A binder for the SRCR domain-containing protein of Bdelloidea must cover a surface of mixed chemistry. Aliphatic and aromatic side chains, which favor burial, lie beside charged groups that are costly to take out of water without a partner. Every structure and outcome described here is computed, not measured.

Target sequence: MMSHSILLLSITVLLSITNTHGNQRDSGLGRMLKSIDKTCTNIHSLLTYQRKIVNITITKEAPVRIKVDMELTTPQSPTLKQHFSVEGMICHNGFDRNAAQAACRSKNKKLQMFSTNYEWEASSTDLHDKCYFEYNSDPFVVPCEFILDNFSCTSDATSLNDCTYTPLFQHQCMNDMHVGIGCA

The starting design is a 67-residue minibinder with three helices: MSVREQAADIIGKISAIGSIILDNKENKEMVEAFKEYLDRIVEKALPELKEDVKDFSEEVIEYIKNS

Each round makes substitutions in the template, the best binder so far, and is compared with it.

## Round 1: positions 19 and 56

Ser19 to Ile with Phe56 to Ser makes predicted binding much weaker. Ser19 loses its hydrogen bonds to target Arg51. Phe56 lay among target Leu29, Met32, Ile43 and Leu46, whereas serine only grazes Leu29. The binder shifts, and either loss could be responsible. The template stays.

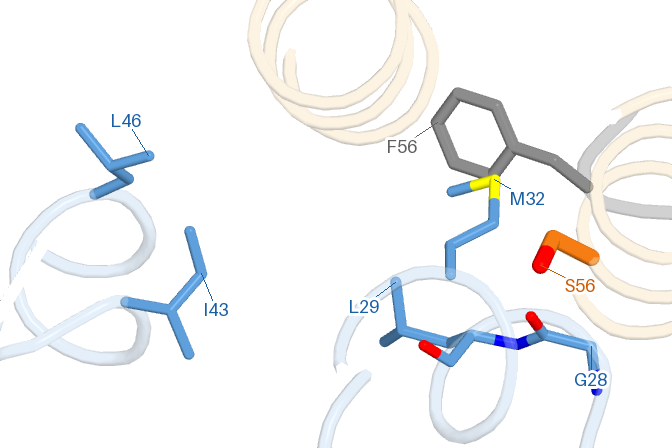
Phe56 to Ser near target Leu29, Met32, Ile43 and Leu46, with the old side chain gray, the new orange and the target blue. Only one of the repeated predictions is pictured each time, with dashes for its possible hydrogen bonds; the text counts only contacts that most of the models share.

## Round 2: positions 16 and 34

Ala16 to Ile and Phe34 to Leu leave the ranking about level, and neither is kept. Alanine touched target Tyr135, and isoleucine also reaches Tyr49, Leu72 and Phe84. Leu34 still meets target Phe140, but binder Ile21 and Ala33 lose it, perhaps offsetting the gain.

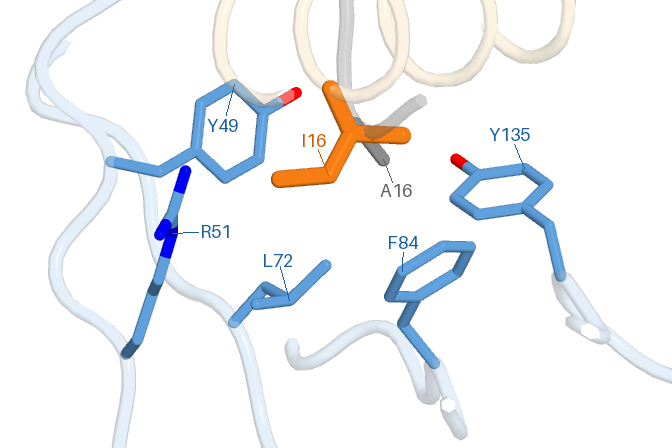
Ala16 to Ile beside target Tyr49, Leu72, Phe84 and Tyr135.

## Round 3: positions 36 and 49

With Glu36 to Arg and Leu49 to Phe, the design ranks higher and becomes the template. The aromatic ring rests against target Met32 and Ser35, which leucine only brushed. Position 36 has no steady contact in either form, so better packing is the likelier, though unproven, explanation.

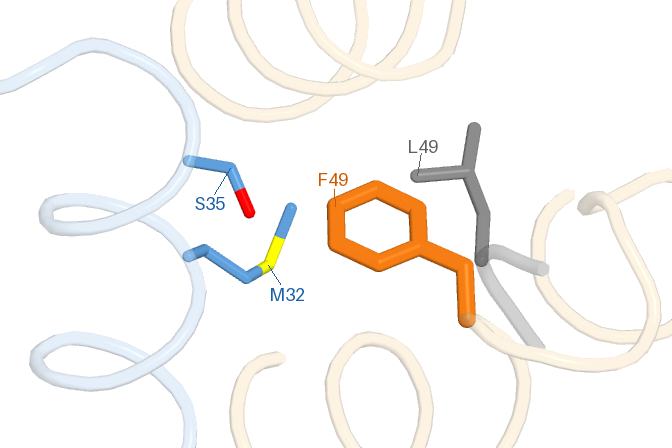
Leu49 to Phe beside target Met32 and Ser35.

## Round 4: positions 5 and 16

Glu5 to Ala with Ala16 to Val leaves predicted binding essentially unchanged. Valine extends from target Tyr135 to Tyr49, Leu72, Gln82 and Phe84, while position 5 gives up a hydrogen bond to target His4. The effects may cancel, and the template is retained.

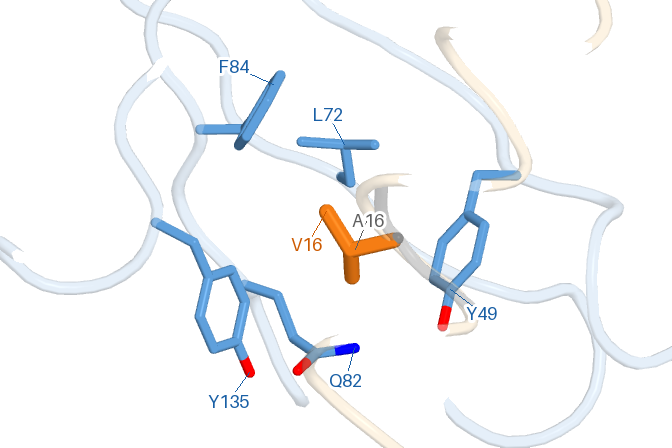
Ala16 to Val among target Tyr49, Leu72, Gln82, Phe84 and Tyr135.

## Round 5: positions 13 and 52

After Lys13 to Ala and Asp52 to Met, the modelled interaction gets far weaker, and both are dropped. Lys13 formed a salt bridge with target Asp138, and Asp52 with target Arg31. Neutral replacements cannot supply these pairings, which may explain why the binder moves.

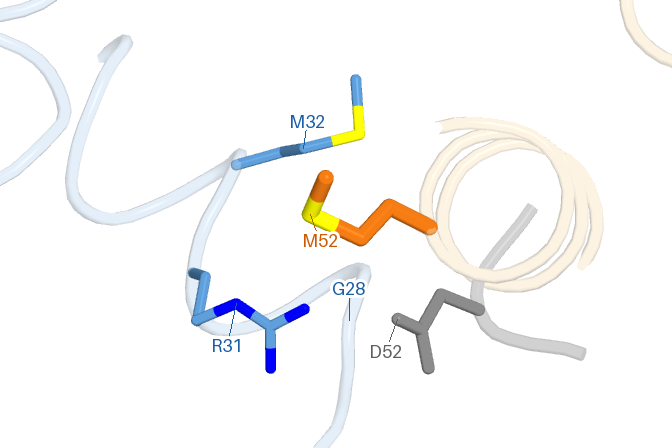
Asp52 to Met near target Arg31 and Met32.

## Round 6: positions 23 and 55

Asp23 to Gly with Asp55 to Asn ranks far lower and is discarded. The aspartates paired with target Arg51 and Arg31, respectively, and neither replacement holds a steady contact. Asparagine has nearly the shape of aspartate, so its lost contact suggests a need for charge.

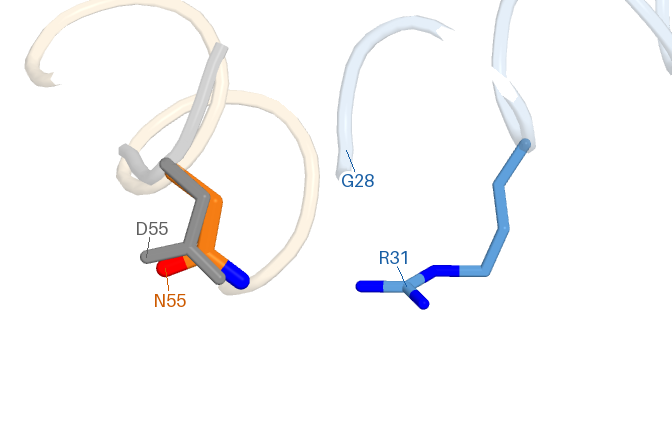
Asp55 to Asn near target Gly28 and Arg31.

## Round 7: positions 20 and 27

The variant carrying Ile20 to Gln and Asn27 to Lys is expected to be a much weaker binder, so the template stands. Ile20 nestled against target Phe84, Phe133 and Phe169, and Asn27 hydrogen-bonded to target Glu145. A polar amide probably suits those rings poorly, but no reliable bound arrangement emerges to confirm this.

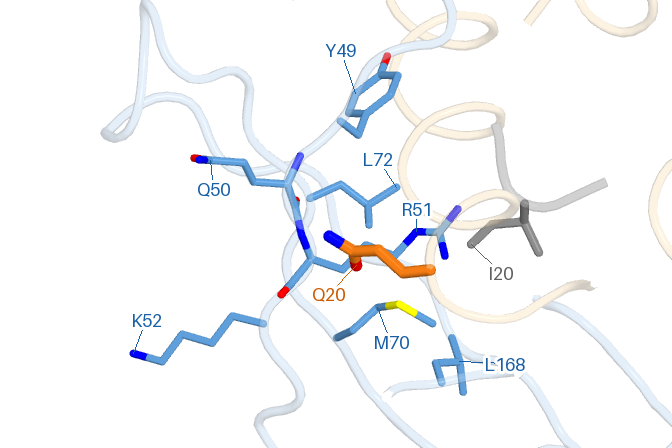
Ile20 to Gln, overlaid on the template's pose, near target Arg51, Met70 and Leu72.

## Round 8: positions 20 and 23

Ile20 to Leu and Asp23 to Gln make predicted binding much weaker and are rejected. Leucine keeps target Phe84 but trades Phe133 and Phe169 for Met70 and Val86. Glutamine reduces the salt bridge with target Arg51 to a hydrogen bond. Shape, charge or both may matter.

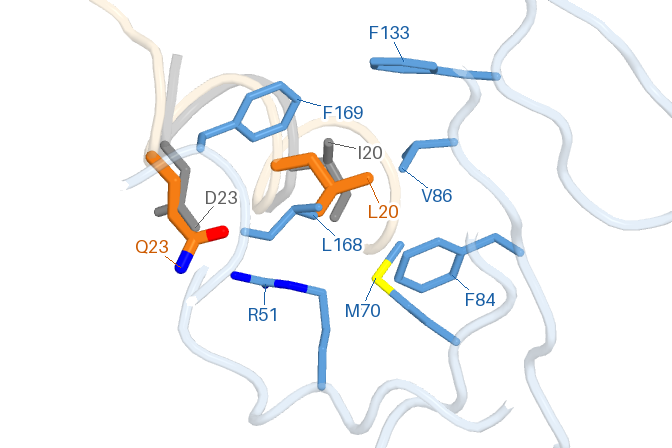
Ile20 to Leu and Asp23 to Gln amid target Arg51, Met70, Phe84, Phe133 and Phe169.

## Round 9: positions 11 and 23

Pairing Ile11 to Val with Asp23 to Asn ranks far lower, leaving the template in place. Valine preserves contact with target Met32 and adds Ile36, but asparagine scarcely reaches target Arg51. Suspicion again falls on the missing charge at binder position 23.

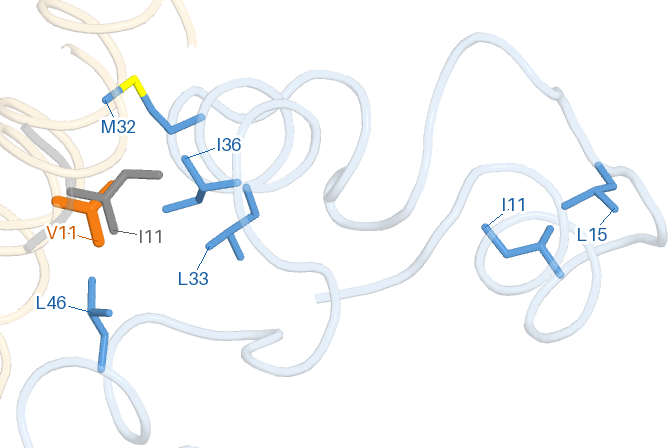
Ile11 to Val near target Met32, Leu33 and Ile36.

## Round 10: positions 19, 20 and 53

With Ser19 to His, Ile20 to Pro and Val53 to Lys, the modelled interaction gets much weaker, and none is kept. The original residues lay against target Leu47, the phenylalanine cluster and Met32, respectively. The variant cannot be placed with confidence. Proline may disrupt the first helix, while lysine brings charge to a nonpolar contact.

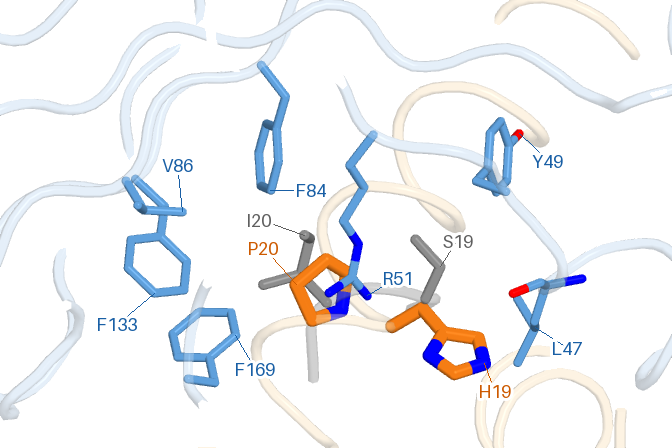
Ile20 to Pro and Ser19 to His, overlaid on the template's pose, near target Leu47, Arg51 and Phe84.

## Round 11: positions 3, 8 and 16

Val3 to Glu, Ala8 to Ser and Ala16 to Val yield stronger predicted binding and a new template. Valine adds target Leu72, Phe84 and Phe133 to alanine's Tyr135 contact. Glu3 has no steady partner, and Ser8 merely skims target Ile36. Filling the hydrophobic hollow plausibly helps, but Val16 brought no net gain in round 4 and cannot take sole credit.

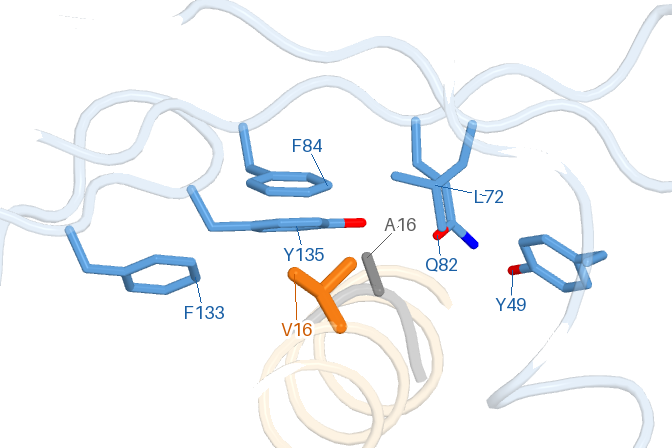
Ala16 to Val facing target Leu72, Phe84, Phe133 and Tyr135.

## Round 12: positions 16, 37 and 47

The combination of Val16 to Ala, Tyr37 to Ala and Pro47 to Glu ranks far lower and is set aside. Ala16 no longer reaches target Leu72 or Phe133, and Ala37 cannot make tyrosine's hydrogen bonds to target Asp138. Position 47 has no steady contact either way. The binder shifts, possibly because both truncations remove support.

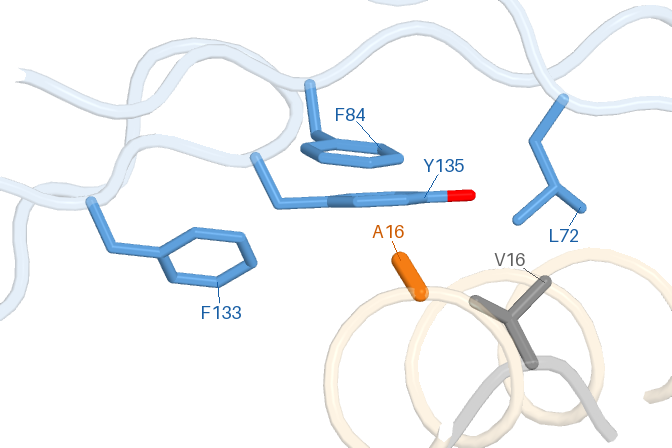
Val16 to Ala, with the old binder overlaid on the new pose, near target Leu72, Phe84, Phe133 and Tyr135.

## Round 13: positions 7 and 55

Ala7 to Phe with Asp55 to Ser is expected to give a weaker binder, so the template remains. Alanine lay at the fringe of target Met32, Ser35 and Ile36, yet the larger ring finds no steady partner. Serine forfeits the salt bridge to target Arg31, and the binder shifts.

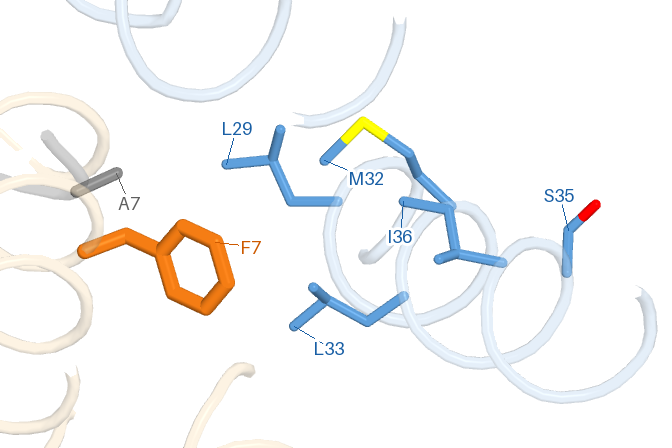
Ala7 to Phe near target Met32, Ser35 and Ile36.

## Round 14: positions 24 and 56

Asn24 to Lys and Phe56 to Trp rank about even with the template and are not adopted. Lysine keeps target Phe169 and gains a salt bridge to Glu145. Tryptophan keeps target Leu46 but exchanges Gly28 and Leu29 for Ile43. The binder moves and its Arg4 loses target Ile36 and Asp37, perhaps cancelling any benefit.

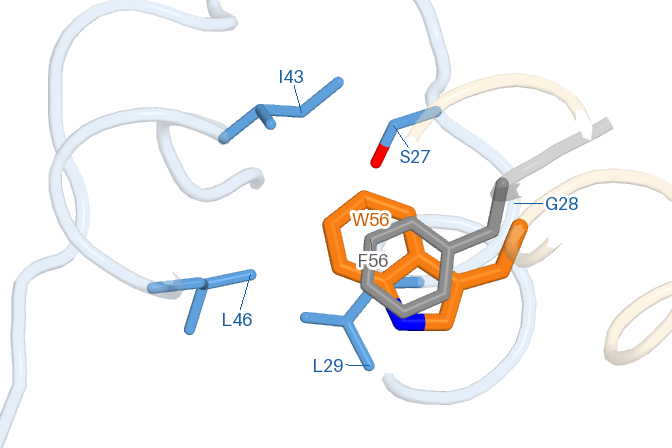
Phe56 to Trp near target Gly28, Leu29, Ile43 and Leu46.

## Round 15: positions 7 and 23

Predicted binding is weaker with Ala7 to Leu and Asp23 to Glu, and the template holds. Glutamate preserves the salt bridge to target Arg51. Leucine meets target Leu29 in a shifted pose that again detaches binder Arg4 from target Asp37. Bulk at position 7 is the likelier problem.

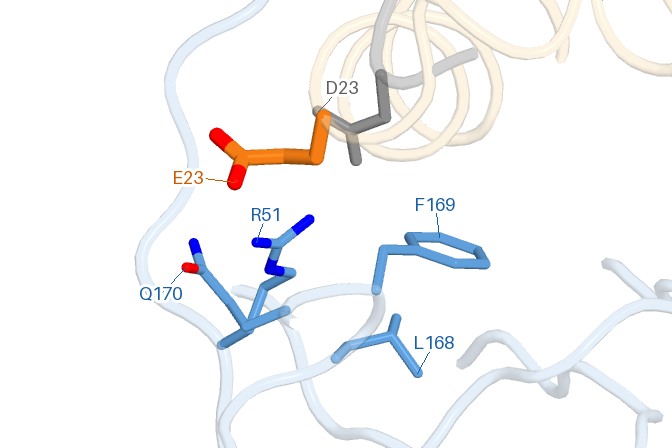
Asp23 to Glu near target Arg51 and Phe169.

## Round 16: positions 17 and 23

With Ile17 to Ala and Asp23 to Glu, the modelled interaction gets stronger, and both are carried forward. Glutamate maintains the pairing with target Arg51. Alanine meets target Phe84 and Phe140 where isoleucine met Phe133, and binder Ser15 regains a hydrogen bond to target Tyr49. The smaller side chain may let the helix settle, though neither substitution is tested alone.

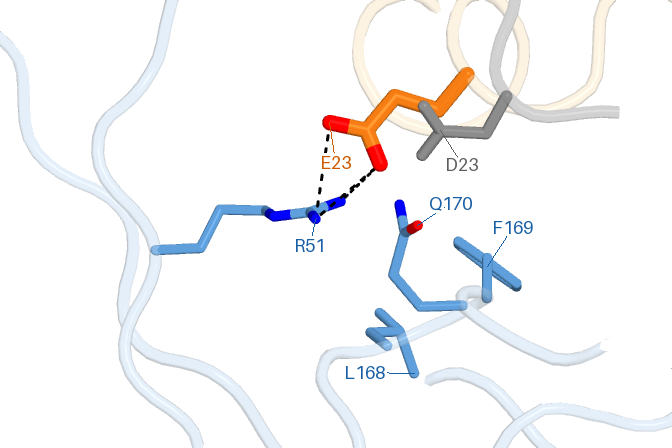
Asp23 to Glu beside target Arg51, Leu168 and Phe169.

## The design and its target

The round 16 design is the best overall and ranks far higher than the start, with a confidently predicted interface: MSEREQASDIIGKISVAGSIILENKENKEMVEAFKRYLDRIVEKALPEFKEDVKDFSEEVIEYIKNS

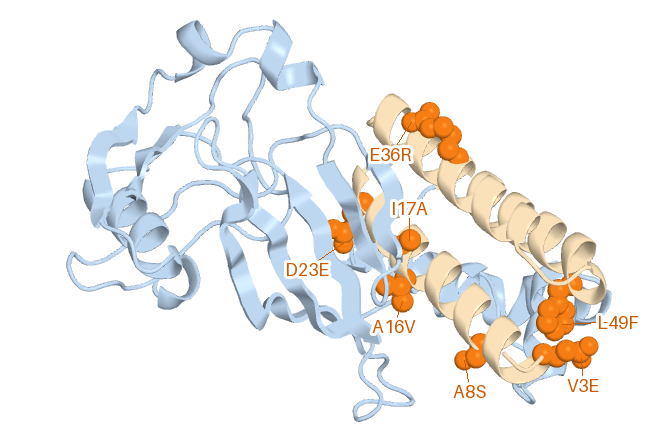
The final complex, with the target pale blue, the binder pale orange and side chains that differ from the start as orange spheres.

The predictions favor hydrophobic side chains of well-matched size. Binder Val16, Ala17 and Ile20 fit the aromatic region around target Phe84, Phe133 and Tyr135. An aromatic residue at binder position 56 covers target Leu46 and its neighbors, with Ile11 and Val53 against target Met32 and Phe49 against target Ser35.

Around this core, the predictions favor complementary charges: aspartate or glutamate at binder position 23 for target Arg51, aspartates at 52 and 55 for target Arg31, Arg4 for target Asp37, and Lys13 with the hydrogen-bonding Tyr37 for target Asp138. They disfavor neutralizing positions 13, 23, 52 or 55, replacing Ile20, shrinking positions 37 or 56, and enlarging Ala7. Because substitutions always come in groups, these preferences remain inferences.